# Side-chain chemistry at a minibinder interface with a reverse transcriptase-like protein

The site considered here, on a reverse transcriptase-like protein from Aerococcaceae, poses a problem of mixed chemistry. Nonpolar side chains on its strands and loops lie among lysines and polar backbone groups, so a binder must cover the former without stripping water from the latter and leaving them unpaired.

Target sequence: MLKIYIDAAFQSKTRTAGLAIIINDDGQQTPYKIRIEDVYDNHQAEFFALDQVLKLLEVNEQLDETLFIHSDSKIVVQSVQKSYVKEEHYREILKRILMRLEKAPLAFIKWIPEKENRGADQLAKQALHQQGKLMSWIE

Starting minibinder, 86 residues: NEEEEEEKEGIKNFIKIVIKLFLESKNIKEINLFLDKVIAAAKEGGDDEIAQLAFQLKKLLKYFDGKDPKSIEKELTKIFNFYMEQ

Computed backbone of the complex, before any changes:
């Protein structure tokens, strides 16, 4: 069983984002930080964080684990729940997310308040500012 | 807020019903029929979270088809605890 927390920090002036992934495996926490450029907005950054954790899980052969995914982005959670998003800039990312979730029969996602996601928030800010070890983007 | 608390309570009650149905009958076909009715009603009512959860529970039941029934009970308990958080 994996408890997963994701978040993103976006800097509009530079159109850059820090992505955060925290995976708790039976009490052992593993943080991941990714910095990316050419990001459309803060919402797209949040979609990228979900996309990247699912790719990470796929590479590690963990998509069939029990996955409890927490996000403070209502648009990300609602878009997954509806299997649809209107905004053009999120469509391809959502499509990739949904394709991987088809391979994840024990994956569940819920929204949480921002105050309950502070660890991921701080990690995303660290990623944006290139603090500490960064993970490379997973294609 | 009151809307968020109402939605959390609805999800918790739904999962309790699924657990109760499973423990009473262990009949996957009957639980799937119930989940289909929930999906239809939730979509009609615009409750995307319940509809998606019911759909995901059907995928879970399919994943455990032909496996130990205790595995399903364990997973349903984990899902209940996930939505009980906070």
């Amino acid at each position: 069983m994996l408890k997963i927390y994701i978040d993103a920090a976006f800097q509009s002036k530079t159109r850059t984002a820090g992505l955060a992934i925290i995976i708790n495996d039976d009490g052992q926490q593993t943080p991941y930080k990714i910095r990316i450029e050419d990001v459309y907005d803060n919402h797209q950054a949040e979609f990228f964080a979900l996309d990247q954790v699912l790719k990470l899980l796929e590479v590690n052969e963990q998509l069939d684990e029990t996955l409890f995914i927490h996000s403070d982005s209502k648009i990300v959670v609602q878009s997954v729940q509806k299997s649809y998003v209107k905004e053009e800039h999120y469509r391809e990312i959502l499509k990739r997310i949904l394709m991987r979730l088809e391979k994840a029969p024990l994956a569940f996602i819920k929204w949480i308040p921002e105050k309950e996601n502070r660890g991921a928030d701080q990690l995303a800010k660290q990623a944006l500012h290139q603090q500490g070890k960064l993970m490379s983007w997973i294609e | 807020n009151e809307e968020e608390e109402e939605e959390k309570e609805g999800i918790k009650n739904f999962i309790k019903i699924v657990i109760k149905l499973f423990l009473e009958s262990k009949n996957i076909k009957e639980i799937n029929l119930f989940l289909d009715k929930v999906i239809a009603a939730a979509k009609e009512g615009g409750d995307d979270e319940i509809a998606q959860l019911a759909f995901q529970l059907k995928k879970l039941l399919k994943y455990f088809d032909g496996k130990d029934p205790k595995s399903i009970e364990k997973e349903l308990t984990k899902i209940f605890n996930f939505y009980m958080e906070q």

All structures and outcomes come from computational prediction, and none has been confirmed by experiment. Each variant is built on the best design so far, called the baseline, and compared with it. Substitutions always refer to the binder.

## Helix 3 and its flanking contacts

The first variant carries Gln52Asn and is predicted to be a tighter binder than the starting design. Both amides, on helix 3, rest against target Gln81, while a few contacts of binder Gln56 and Leu60 disappear. The shorter side chain may fit more easily, but the contacts do not explain the gain. Asn52 enters the baseline.

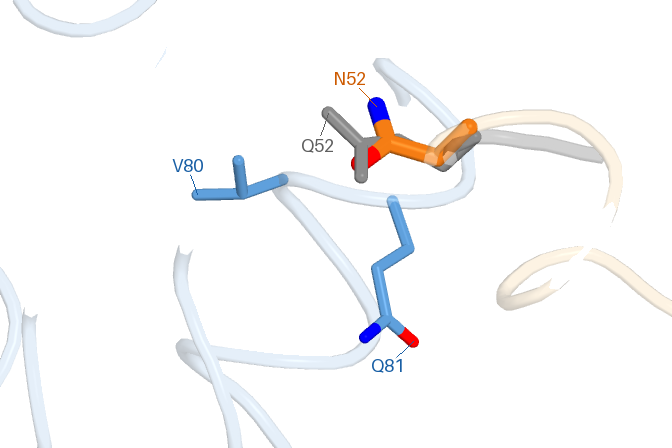
Gln52Asn beside target Val80 and Gln81, with the old side chain in gray, the new one in orange and target residues in blue. Only one of the repeated predictions is pictured each time, with dashes for its possible hydrogen bonds; a bond that most other predictions lack is treated as absent in the text.

Lys59Gln with Glu75Val makes predicted binding much weaker. On helix 3, Lys59 hydrogen-bonds to the backbone of target Leu101 and lies against Pro105, whereas glutamine only grazes that proline. On helix 4, Glu75 hydrogen-bonds to target Thr66, whereas valine finds no stable partner. Either loss could be responsible, and neither substitution is kept.

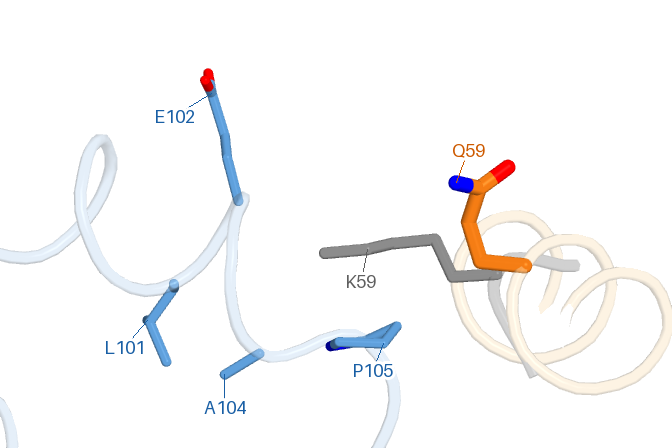
Lys59Gln with target Leu101, Glu102, Ala104 and Pro105.

The effect of Glu4Tyr with Tyr83Glu is to lower predicted affinity sharply. In the baseline, Glu4 on helix 1 forms a salt bridge with target Lys74 and touches Trp111, while Tyr83 on helix 4 rests on target Lys110. The variant has no reliable modelled placement, so its contacts cannot be interpreted, and it is discarded.

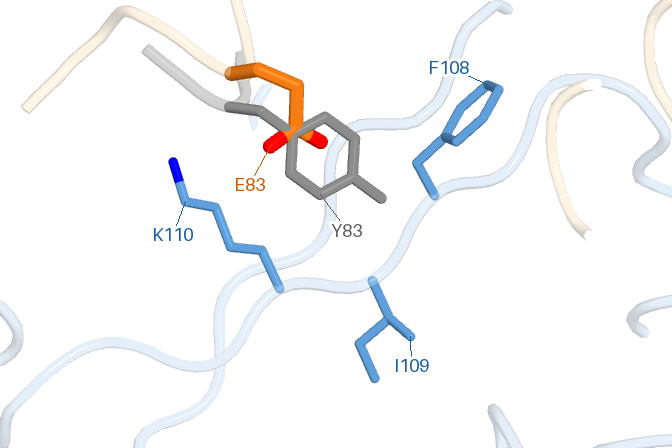
Tyr83Glu with target Phe108, Ile109 and Lys110.

With Glu85Ala, the resulting design is expected to be a looser binder than the baseline. Glu85, in the binder's terminal loop, forms a salt bridge with target Lys3, whereas alanine merely brushes Lys110. A carboxylate probably suits this lysine-bearing patch, and the glutamate stays.

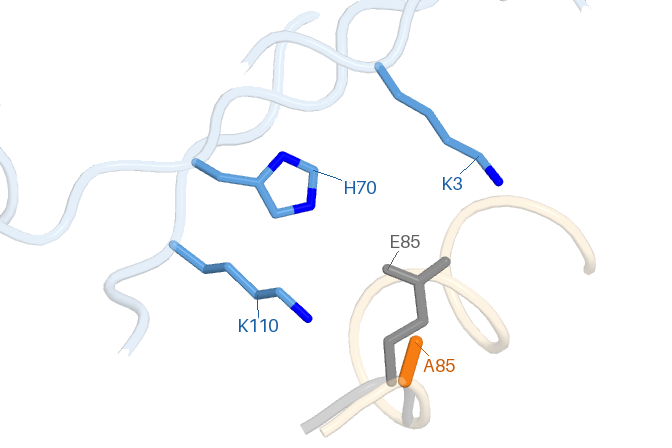
Glu85Ala with target Lys3, His70 and Lys110.

## The nonpolar patch and its rim

Leu60Met makes computed binding stronger. Both side chains reach from helix 3 to target Leu106, and binder Glu75 now also lies against target Thr66 and Leu106. Unbranched, flexible methionine may let the neighbouring helices settle more closely while preserving a nonpolar contact. Met60 is carried forward.

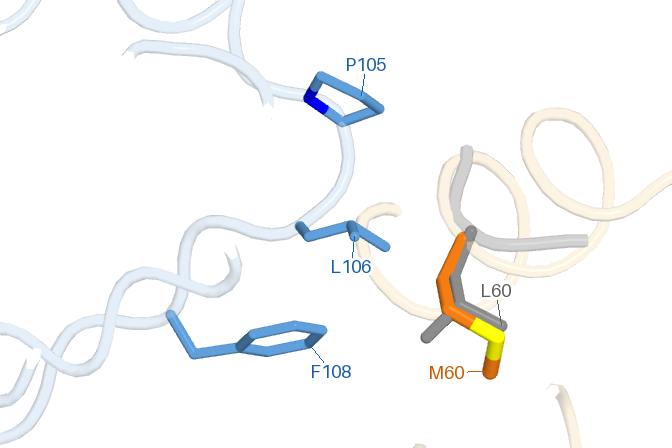
Leu60Met with target Pro105, Leu106 and Phe108.

Phe82Tyr greatly lowers modelled affinity. From helix 4, Phe82 contacts target Phe68, His70, Phe108, Ile109 and Lys110, and also forms a backbone hydrogen bond with Lys110. Tyrosine gains a hydrogen bond to His70 and a contact with Lys3, but loses Phe108, Ile109 and the backbone bond, and the whole binder shifts. The site apparently cannot accept the added hydroxyl in the original orientation, and new polar contacts elsewhere do not compensate. Phe82 is retained.

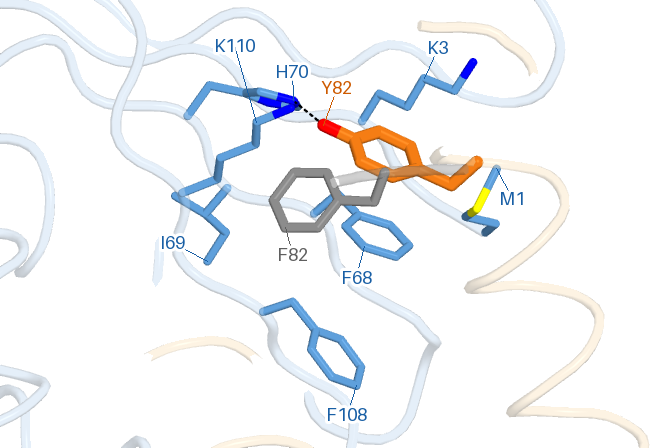
Phe82Tyr with target Lys3, Phe68, His70, Phe108 and Lys110.

The variant combining Glu49Tyr and Asn52Lys is predicted to bind more loosely than the baseline. Both helix 3 positions touch target Gln81 before and after, and binder Gln56 even gains hydrogen bonds to the backbone of target Ala104, Pro105 and Ala107. The contacts leave the decline unexplained, and the pair is set aside.

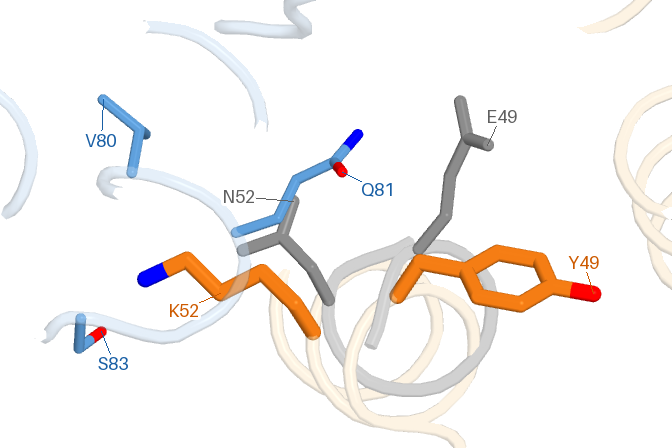
Glu49Tyr and Asn52Lys with target Val80, Gln81 and Ser83.

## The helix 1 contact

Glu4Lys makes predicted binding essentially no different. Reversing the charge removes the salt bridge with target Lys74, while contact with Trp111 persists. The salt bridge therefore seems to contribute little, and the baseline is unchanged.

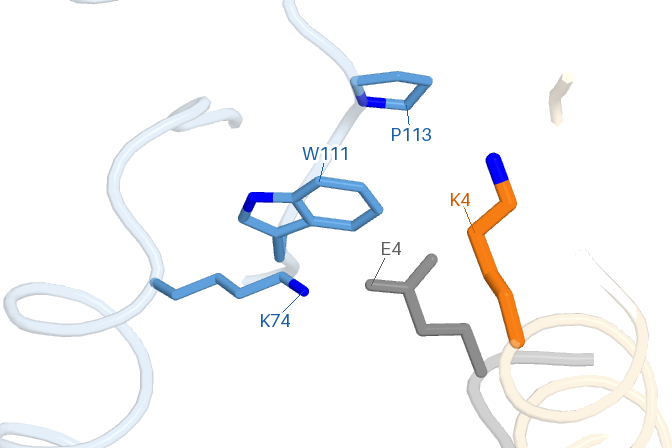
Glu4Lys with target Lys74, Trp111 and Pro113.

Glu4Gln keeps computed affinity about level. The neutral amide likewise gives up target Lys74 and remains against Trp111. Acidic, basic and neutral side chains thus serve similarly, perhaps because water competes for ion pairs here. Glu4 remains.

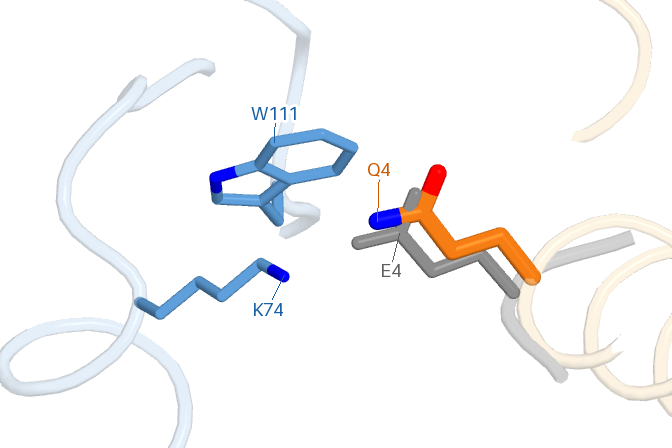
Glu4Gln with target Lys74 and Trp111.

## Helix 3 along the target loop

When Glu49Val and Gln56Arg are introduced together, the result is a tighter predicted binder. Val49 retains only a glancing contact with target Gln81. Arg56 keeps the glutamine's contact with target Phe108 and adds hydrogen bonds to the backbone of Leu101, Ala104 and Ala107. Binder Lys59 trades its bond to Leu101 for a salt bridge with target Glu102, and binder Leu57 and Tyr83 gain contact with Phe108.

A long side chain ending in several hydrogen-bond donors plausibly suits the backbone carbonyls around this loop, although the effect of arginine is not separated from that of valine. Both join the baseline.

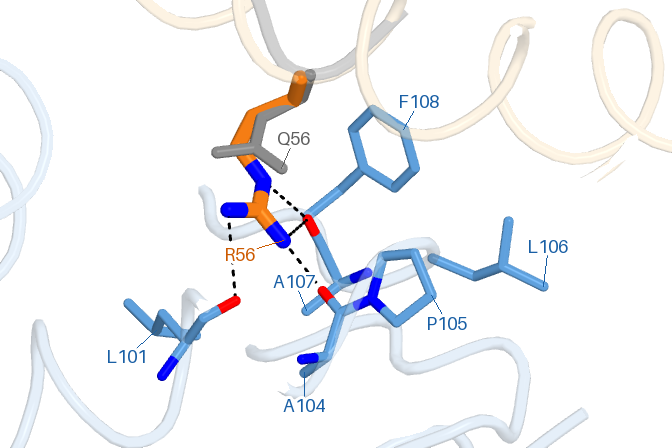
Gln56Arg with target Leu101, Ala104, Ala107 and Phe108.

Phe64Gly makes modelled binding far weaker. The helix 3 ring covers target Leu106, whereas glycine makes no lasting contact, and binder Glu75 also loses its packing against target Thr66. Lost nonpolar burial is a likely cause, possibly compounded by glycine's tendency to destabilize helices. Phe64 stays.

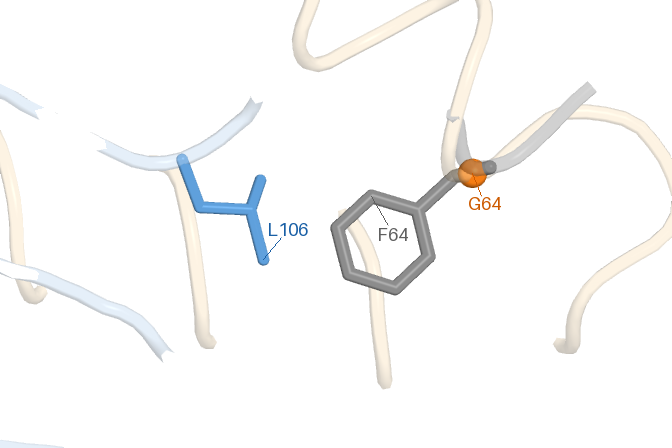
Phe64Gly with target Leu106.

## Helix 4 on the target strands

The effect of Ile79Val with Gln86Asn is to leave predicted affinity roughly unchanged. Valine preserves the isoleucine's contacts with target Phe68 and Phe108, and either amide at the binder's terminus scarcely reaches target Glu116. A slightly smaller branched side chain appears sufficient at position 79, but the pair offers no advantage and is not adopted.

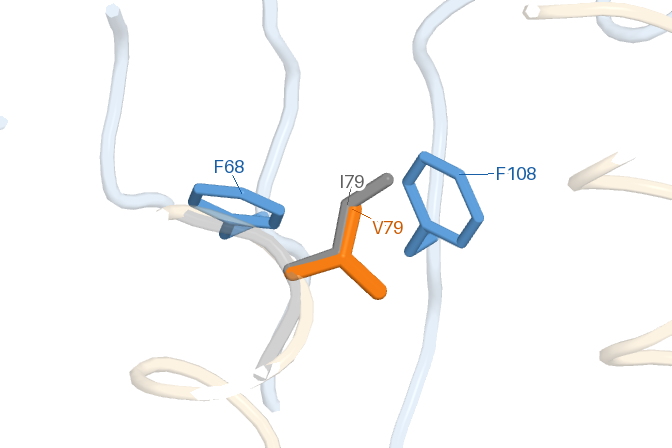
Ile79Val with target Phe68 and Phe108.

The Lys78Gln variant is expected to bind about as tightly as the baseline. Glutamine lies against target Met1 and Phe68 just as lysine does, suggesting that the positive charge is dispensable. Binder Arg56 loses its bond to target Leu101 without evident cost. The baseline stands.

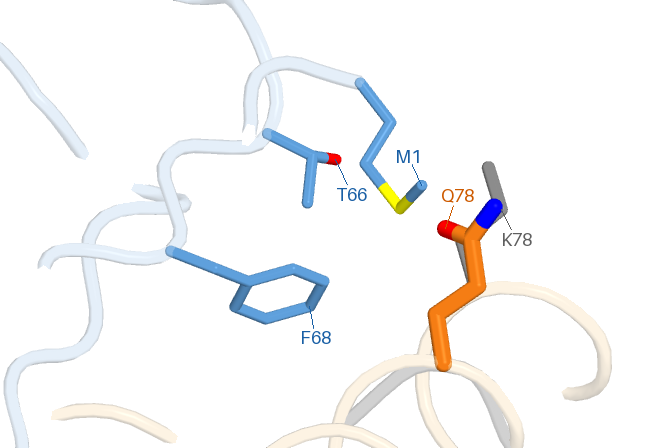
Lys78Gln with target Met1, Thr66 and Phe68.

Lys78Val makes no appreciable difference to computed binding. Valine also touches target Met1 and Phe68, so this position probably needs only some aliphatic surface, which all three side chains supply. Lys78 is kept.

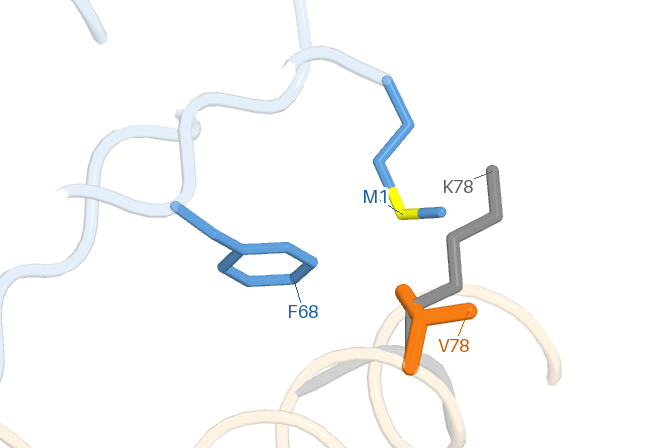
Lys78Val with target Met1 and Phe68.

## Helices 2 to 4

Met60Lys with Tyr83Arg lowers predicted affinity severely. In the baseline, Met60 meets target Leu106, and Tyr83 lies on target Phe108 and Lys110. No dependable arrangement emerges for the variant. Positive charges beside nonpolar residues and a lysine could be unfavourable, but the two effects cannot be separated, and neither substitution is kept.

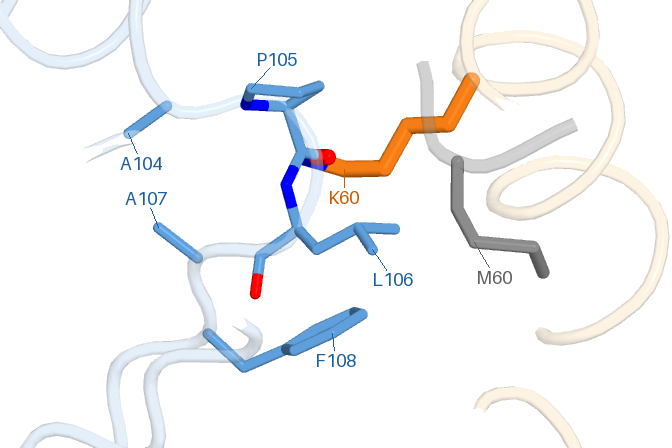
Met60Lys with target Pro105, Leu106 and Phe108.

Glu44Gly yields a design predicted to bind more loosely than the baseline. Neither residue at this helix 2 position makes a persistent contact with the target, so the interface offers no explanation. Glycine may instead loosen the binder's own helix. Glu44 remains.

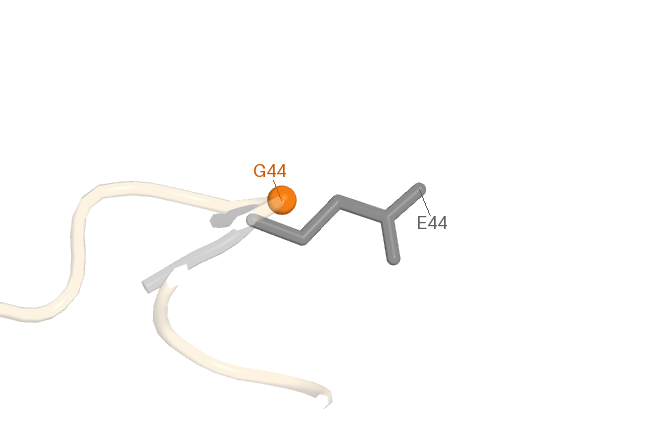
Glu44Gly, with no target residue close enough to be drawn.

## What the target wants from a binder

The best design carries Glu49Val, Gln52Asn, Gln56Arg and Leu60Met. It is predicted to bind far better than the starting design, and its interface is modelled with confidence.

Final sequence: NEEEEEEKEGIKNFIKIVIKLFLESKNIKEINLFLDKVIAAAKEGGDDVIANLAFRLKKMLKYFDGKDPKSIEKELTKIFNFYMEQ

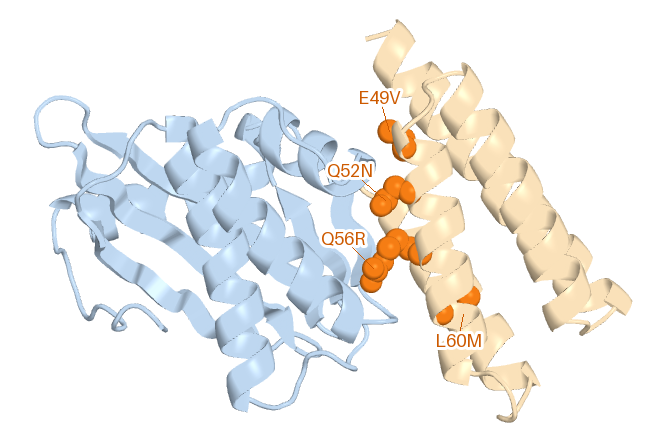
The final complex, with the target in pale blue, the binder in pale orange and side chains that differ from the start as orange spheres.

The predictions favor nonpolar coverage of target Phe68, Leu106 and Phe108 by helices 3 and 4. On the binder, this means phenylalanine at 64 and 82, methionine in preference to leucine at 60, and a branched aliphatic residue at 79. Leu53, Leu57 and Tyr63 complete this surface but are never varied.

Around that patch, the predictions favor an acidic residue at binder position 85 facing target Lys3 and Lys110, and a short amide at 52 against target Gln81. Arg56, directed at the target backbone, is favored in combination with Val49. Binder Lys59, Glu75 and Tyr83 are best preserved, although the evidence comes only from paired substitutions. Positions 4 and 78 tolerate varied side chains and appear to need no charge.

The changes to avoid, on these predictions, are a hydroxyl on the ring at 82, loss of the carboxylate at 85, and glycine at helical positions 44 and 64. The same caution applies to tyrosine at 49 paired with lysine at 52, and to the tested combinations that place charge at 60 or 83.